# Side-chain changes in a minibinder against a bacterial HxlR family transcriptional regulator

The target was a bacterial HxlR family transcriptional regulator.

Target sequence: MAPHGKAPKKAKKTAPKAVRKSAPRPGRPVRGSATGRPVMALIDLIGRRWVLRILWELRSGPLTFRALQEACGGISPSVLNARLADLKETGLLEHEEAEGYRMTQLGRELTEQLAPLTGWAERWARQLEKSGKA

Starting binder sequence: SQPAVQAQFIARAAVLVFGPLMEGEREGYSKEKTNAIMDKALDELDRLLEDFYPEFEAVKAAENQ

Backbone model:
Amino acid sequence: MAPHGKAPKKAKKTAPKAVRKSAPRPGRPVRGSATGRPVMALIDLIGRRWVLRILWELRSGPLTFRALQEACGGISPSVLNARLADLKETGLLEHEEAEGYRMTQLGRELTEQLAPLTGWAERWARQLEKSGKA
Amino acid sequence: SQPAVQAQFIARAAVLVFGPLMEGEREGYSKEKTNAIMDKALDELDRLLEDFYPEFEAVKAAENQ
């Protein structure tokens, strides 16, 4: 004789395990664009905290998870894991057991497109400072 | 229009994060100094994003940090 089934439990009261949302991708809904316009997917991605910092740290070659965490002082392991998953899903990083994380060619191209803006902005700021508010 | 605002966000985000990192490499900043500057820079990026996506702030608080 089998025992009767157990009553279903009440609604869960525990904090939900965070189910990570899919990484922002062109052609899929992203923040600011239901149709996933590519520039809005890029904004959604690079606007996620630590994403740009992680790309920067990988410019000189691969880093393990631990080395990235050390380089990005203050990042929690769970946040780092989520950001690395986002970057892998969007094709900007890849992971290899021995060497850890590295940028793909696509990731390097993105970083190289973004870095020159920094130099231009620094020159612009220095020019305004030299002109003063005269 | 929206395209100019989108381009401006991307440029500002890159400058906010890469600028201090580039300076730190050039000037030889310690890891501790770089991390302190980055903490402030990432807070500024969060605020820039909040200005760009007024509705995003409610979703961000629920999902990320």

All structures and binding outcomes below were predicted by computer, and none was measured.

## 1. A14F/L21V/E25V

In binder helix 1, Ala14 contacted the target's Leu114 and Thr118, Leu21 lay against Arg53 and Trp56, and Glu25 hydrogen-bonded to Trp56. The predicted affinity conferred by A14F/L21V/E25V fell far below that of the starting design.

The variant could not be placed reliably on the target. Crowding at position 14 or poorer coverage of Trp56 may have been responsible.

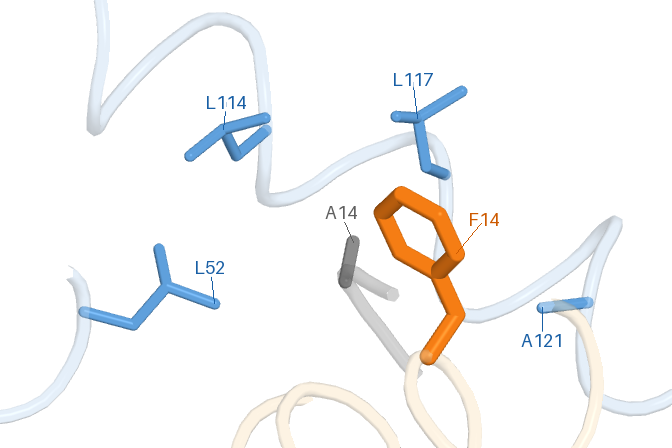
A14F beside the target's Leu52, Leu114, Leu117 and Ala121, with the old side chain gray, the new one orange and target residues blue. Throughout, dashed lines are the polar contacts of just the one model drawn; the text goes by what most predictions agree on, which may be fewer bonds.

## 2. F9R/M38Y/F52Y

Phe9 in binder helix 1 touched the target's Ile43 and Ile46; in helix 2, Met38 met Arg53, and Phe52 covered Met40 and Ile43. With F9R/M38Y/F52Y, the binder was predicted to be a far looser partner.

The binder shifted. Tyr38 hydrogen-bonded to the target backbone at Trp50, Leu52 and Arg53, but Arg9 found no lasting partner and Tyr52 moved to Gly32. Uncovering the hydrophobic patch around Ile43 probably outweighed the new bonds.

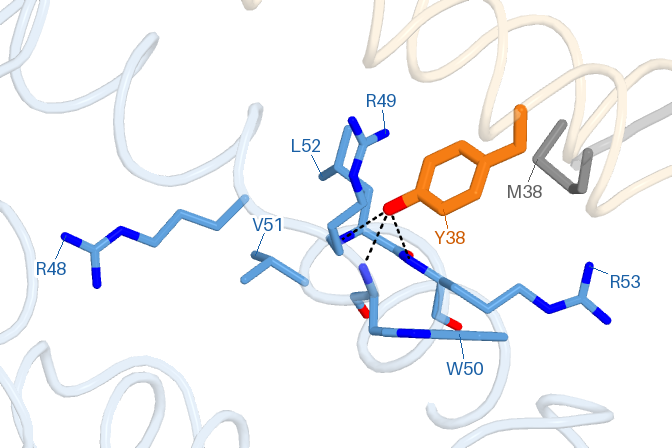
M38Y beside the target's Arg49, Trp50, Leu52 and Arg53.

## 3. L21V/E25S/E63Y

The binder's Leu21 and Glu25 both touched the target's Trp56, while Glu63, near the end of helix 2, had no consistent partner. The computed effect of L21V/E25S/E63Y on binding was strongly negative.

No reliable arrangement emerged. Like the first variant, this one shortened positions 21 and 25, suggesting that reach toward Trp56 mattered, although neither change was isolated.

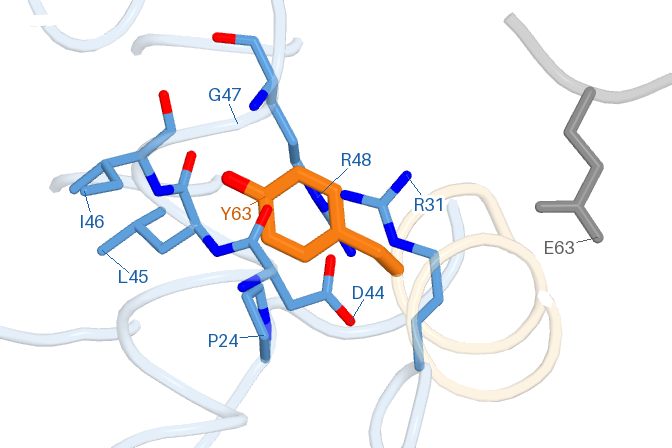
E63Y, overlaid on the earlier design's pose, near the target's Arg31, Asp44 and Arg48.

## 4. A13L/V17E/L49F

In binder helix 1, Ala13 grazed the target's Ile46 and Leu52, and Val17 contacted Leu52 and Arg53; Leu49 in helix 2 rested on Gly47. After A13L/V17E/L49F, the modelled grip was greatly loosened.

Leu13 reached Ile46, and Glu17 retained only Leu52. Phe49 met Arg31 and Ile43, while the binder's Phe52 and Tyr53 lost Ile43. The added ring may have displaced these neighbours, and a carboxylate beside Leu52 was probably costly to bury.

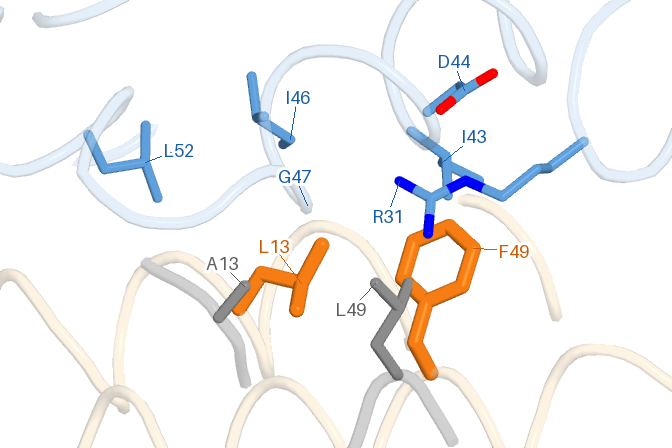
L49F and A13L among the target's Arg31, Ile43, Ile46, Gly47 and Leu52.

## 5. K31R

Lys31 in binder helix 2 only brushed the target's Glu70. In the predictions, K31R appeared roughly neutral for binding and was not retained.

The arginine formed a salt bridge with the target's Glu57 but also approached the positively charged Arg53, so attraction and repulsion may have cancelled.

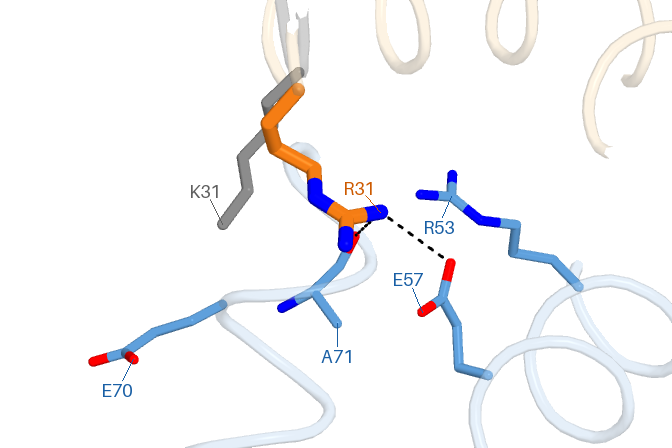
K31R near the target's Arg53, Glu57, Glu70 and Ala71.

## 6. L42I

Leu42 in binder helix 2 lay against the target's Arg49 and Trp50 and shared a backbone hydrogen bond with Arg49. The predicted affinity conferred by L42I trailed that of the best design so far.

Ile42 kept both neighbours but lost the hydrogen bond. Branching closer to the main chain may have disturbed the local spacing.

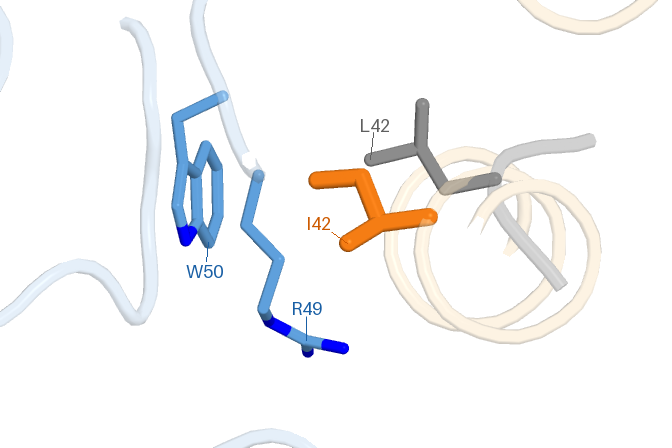
L42I against the target's Arg49 and Trp50.

## 7. M22E

Met22 in binder helix 1 touched the target's Trp56 and Thr118. With M22E, the target was expected to find an essentially unchanged partner, and methionine was kept.

Glu22 still lay against Trp56 and now hydrogen-bonded to Thr118, which plausibly repaid the loss of hydrophobic surface.

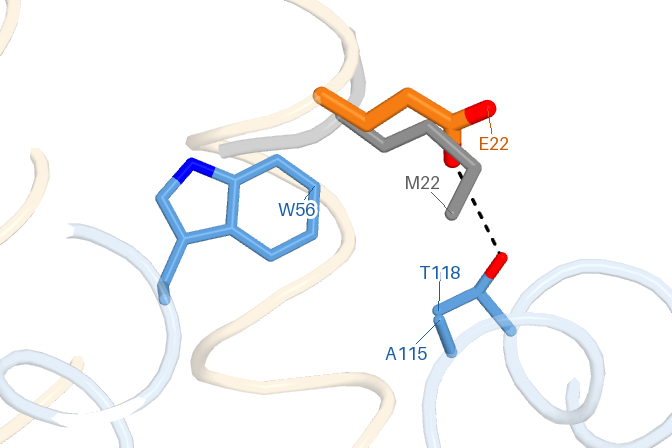
M22E beside the target's Trp56, Ala115 and Thr118.

## 8. L45A

Leu45 in binder helix 2 made only glancing contact with the target's Ile46 and Gly47. The computed effect of L45A on binding was strongly negative.

Ala45 lost touch with the target, and the binder moved: its Leu42 lost the hydrogen bond with Arg49, and its Phe52 left Met40 and Ile43. The leucine therefore seemed to support the residues that did the binding.

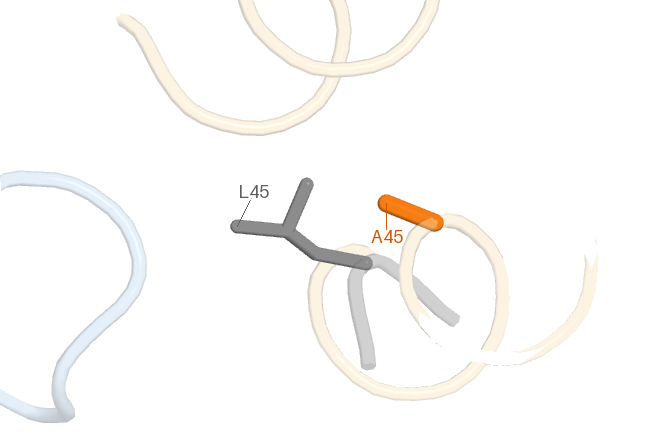
L45A, with the old binder overlaid on the new pose and no target residue near enough to draw.

## 9. F18K/M22Q/Y53W

In binder helix 1, Phe18 sat among the target's Leu52, Trp56, Thr111, Leu114 and Ala115, and Met22 touched Trp56 and Thr118. Tyr53 in helix 2 hydrogen-bonded to the Arg31 backbone and contacted Gly32, Met40 and Ile43. F18K/M22Q/Y53W greatly loosened the predicted grip.

The complex could not be modelled with confidence. Placing lysine's charge in a largely hydrophobic pocket was a plausible cause, though the other changes may have contributed.

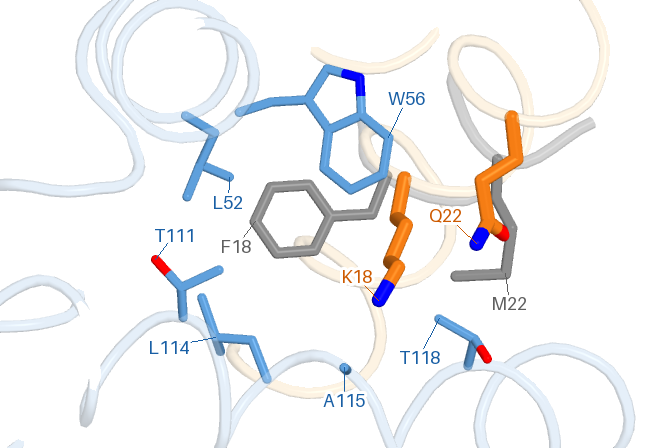
F18K and M22Q among the target's Leu52, Trp56, Leu114, Ala115 and Thr118.

## 10. M22A/E25L/L45H

The binder's Met22 and Glu25 flanked the target's Trp56, and its Leu45 skimmed Ile46 and Gly47. As modelled, M22A/E25L/L45H appeared to compromise binding severely.

No dependable placement was found. Removing Leu45 had already proved costly, and stripping side-chain contact and hydrogen bonding from Trp56 may have compounded the loss.

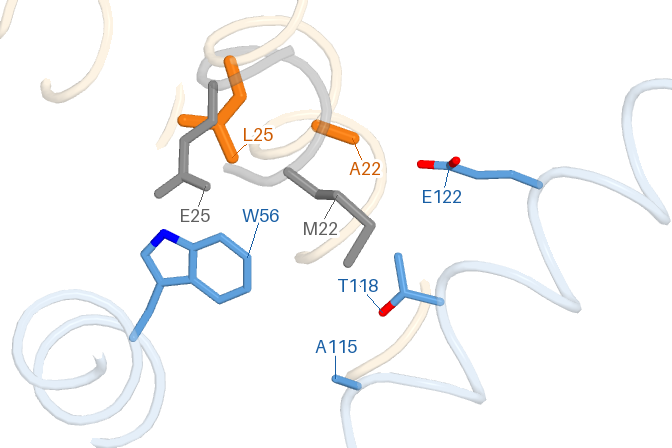
M22A and E25L, overlaid on the earlier design's pose, near the target's Trp56, Thr118 and Glu122.

## 11. F18Q

The binder's Phe18 occupied the target pocket lined by Leu52, Trp56, Leu114 and their neighbours. The predicted affinity conferred by F18Q was lower than that of the best design so far.

Gln18 hydrogen-bonded to the Leu52 backbone and still touched Trp56, but lost Thr111, Leu114 and Ala115. The polar bond apparently could not replace a well-fitted hydrophobic ring.

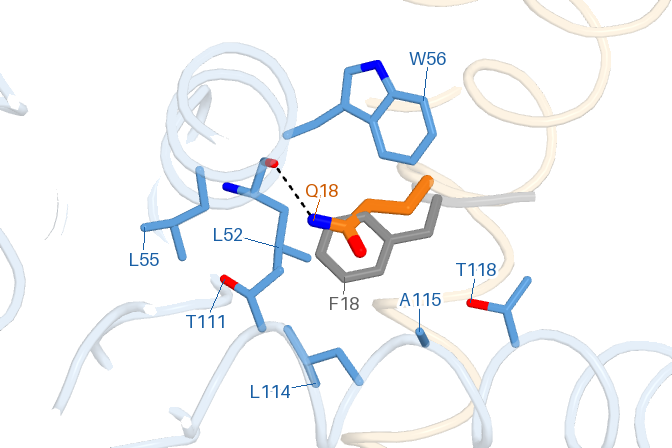
F18Q amid the target's Leu52, Trp56, Thr111, Leu114 and Ala115.

## 12. I10L/V15P/F18W

Along binder helix 1, Ile10 touched the target's Ile43 and Ile46, Val15 met Thr118 and Ala121, and Phe18 filled the pocket beside Trp56. With I10L/V15P/F18W, the binder was predicted to be a looser partner.

Trp18 hydrogen-bonded to the Leu52 backbone and extended to Leu55, Arg59 and Thr118. However, Leu10 lost Ile46, and the binder's Phe52 and Tyr53 left Ile43. Pro15 kept valine's contacts but may have strained the helix, so tryptophan's own effect remained unresolved.

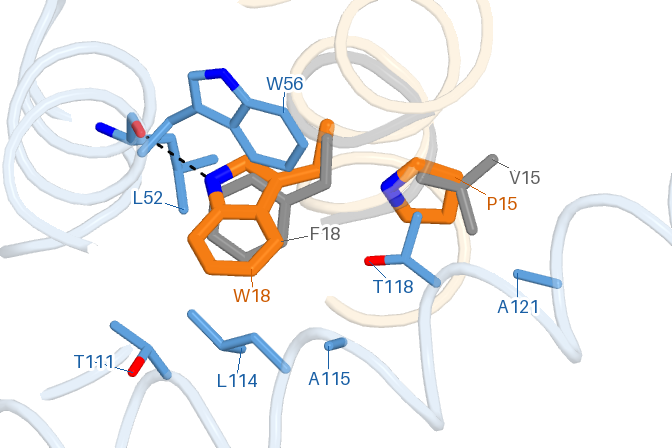
F18W and V15P near the target's Leu52, Trp56, Leu114, Thr118 and Ala121.

## 13. M38P

Met38 in binder helix 2 lay against the target's Arg53. The computed effect of M38P on binding was strongly negative.

The variant had no trustworthy position on the target. Proline lacks a backbone amide hydrogen and probably distorted the helix just ahead of the residues facing Arg49.

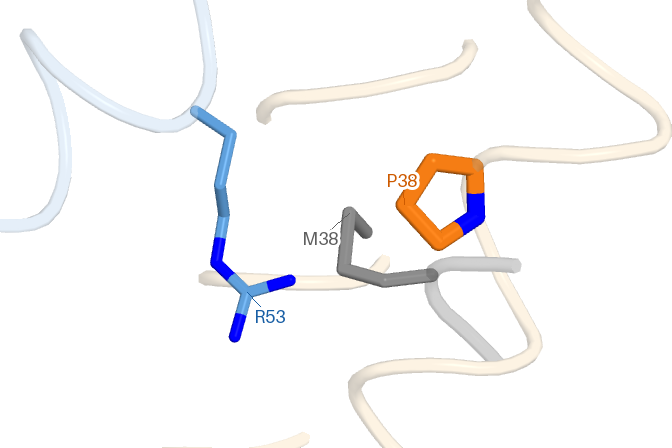
M38P beside the target's Arg53.

## 14. V17A

Val17 in binder helix 1 contacted the target's Leu52 and Arg53. When the binder was altered by V17A, its modelled grip was greatly loosened.

Ala17 retained only Leu52, and a new salt bridge from the binder's distant Glu63 to Arg31 did not compensate. The missing methyl groups may have left a cavity, although the contacts alone hardly explained so large a loss.

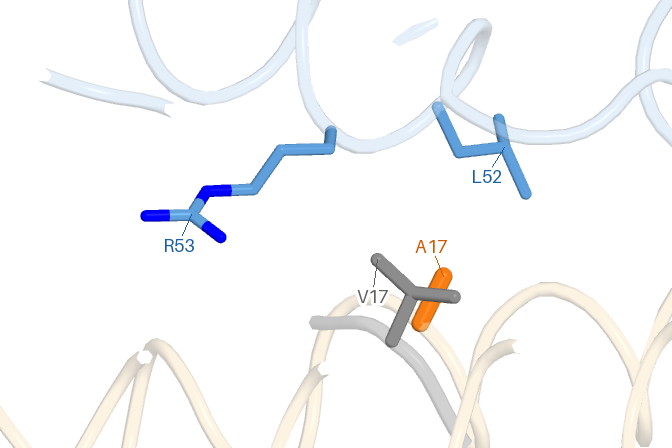
V17A against the target's Leu52 and Arg53.

## 15. L45M

The binder's Leu45 sat at the fringe of the target's Ile46 and Gly47. In the predictions, L45M appeared to compromise binding.

Met45 merely grazed Ile46 and Leu52, which offered little explanation. The loss was smaller than with alanine, consistent with methionine supplying some of leucine's supporting bulk but not its shape.

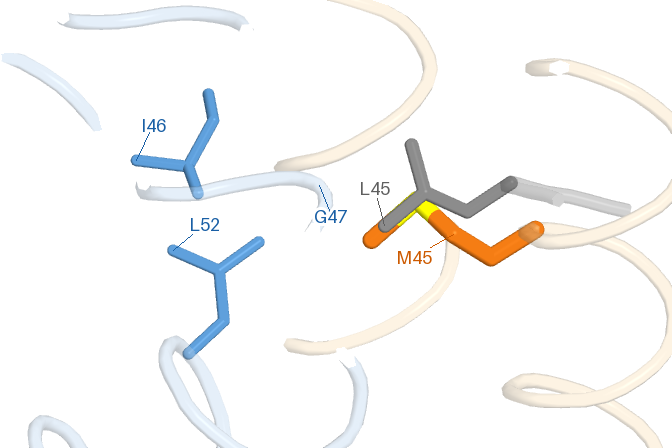
L45M near the target's Ile46, Gly47 and Leu52.

## 16. L49A

Leu49 in binder helix 2 rested on the target's Gly47. The predicted affinity conferred by L49A exceeded that of the starting design, and this variant became the best design so far.

Ala49 touched Gly47 only lightly, and the binder's Tyr53 lost Ile43, so the contacts did not account for the gain. A small residue may have let the helix settle against the glycine, in keeping with the poor outcome of the Phe49 variant.

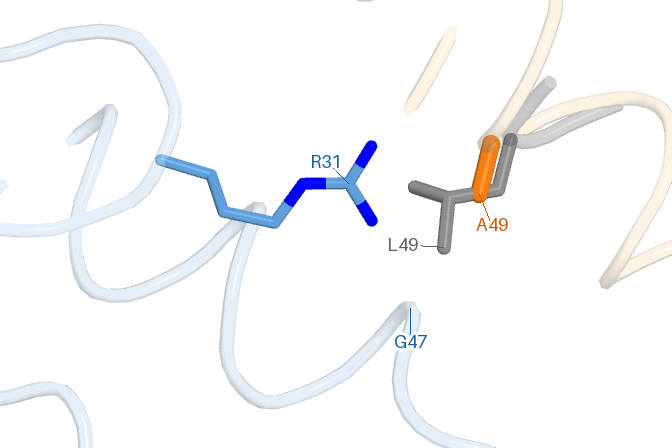
L49A near the target's Arg31 and Gly47.

## 17. P20K/T34W/K60T

In the binder carrying L49A, Pro20 in helix 1 had no regular partner, while Thr34 and Lys60 in helix 2 brushed the target's Arg53 and Gly32, respectively. With P20K/T34W/K60T, the binder was expected to be a far looser partner.

No convincing complex was obtained. Tryptophan may have crowded Arg53, or the proline may have been needed to shape helix 1.

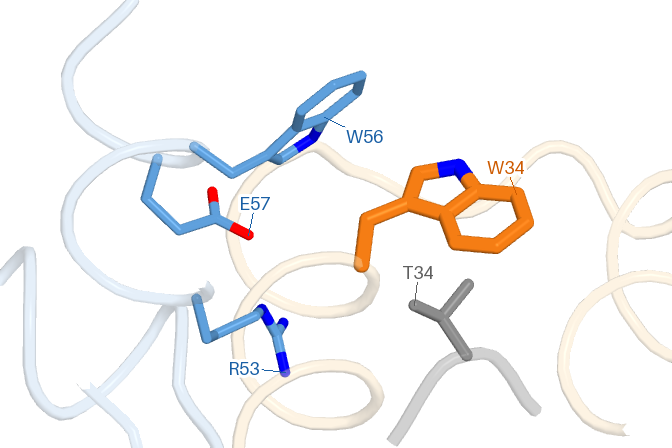
T34W, overlaid on the earlier design's pose, near the target's Arg53, Trp56 and Glu57.

## 18. M22L/E32G/F56Y

In the same L49A binder, Met22 touched the target's Trp56, Ala115 and Thr118, while Glu32 and Phe56 in helix 2 made no persistent contact. The computed effect of M22L/E32G/F56Y on binding was positive, and all three changes were kept.

Leu22 retained Trp56 and Thr118, and Gly32 stayed clear of the target. Tyr56 lay against Met40 and hydrogen-bonded to Arg37, while the binder's Glu50 gained a salt bridge with Arg31. Anchoring this end of helix 2 may explain the gain, although no change was tested alone.

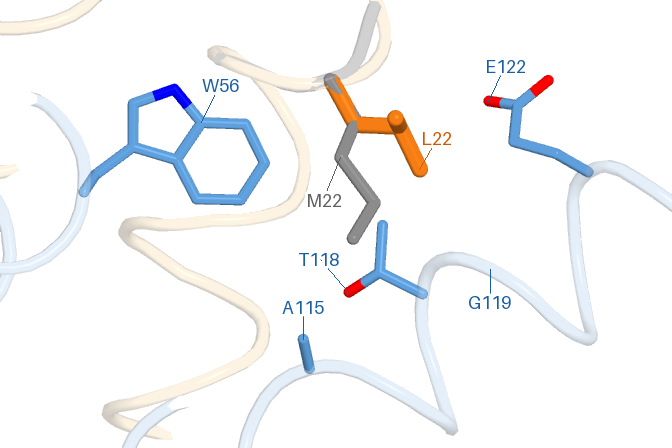
M22L among the target's Trp56, Ala115, Thr118 and Glu122.

## What the predictions favored at this target

The best design overall carried M22L/E32G/L49A/F56Y. It was predicted to bind far better than the starting design, with a confidently modelled interface.

Final binder sequence: SQPAVQAQFIARAAVLVFGPLLEGEREGYSKGKTNAIMDKALDELDRLAEDFYPEYEAVKAAENQ

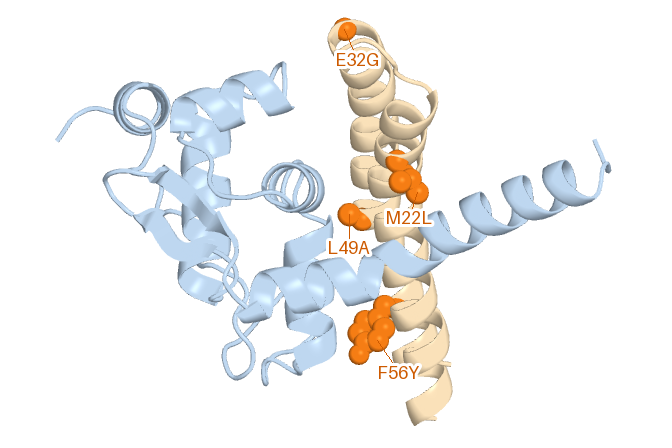
The final complex, with the target pale blue, the binder pale orange and side chains that differ from the start as orange spheres.

In binder helix 1, the predictions favored hydrophobic side chains: Phe9 and Ile10 over the target's Ile43 and Ile46, Val17 against Leu52, Phe18 in the pocket between Trp56 and Leu114, and Leu21 on Arg53 and Trp56. Position 22 was more permissive, accepting methionine, glutamate or, alongside other changes, leucine.

In helix 2, they favored leucine at 42 and 45, a small residue at 49 opposite the target's Gly47, and aromatic residues at 52, 53 and 56 around Met40 and Arg31. Acidic residues complemented the target's arginines, with Asp39, Asp43 and Asp46 at Arg49, Glu50 at Arg31, and helix 1's Glu25 at Arg59, though most were never varied.

The predictions argued against a polar residue at binder position 18, truncation at 17 or 45, and proline at 38. Less certainly, they disfavored bulk at 49, shortening 21 and 25 together, and combinations that drew Phe52 off the target's Met40 and Ile43.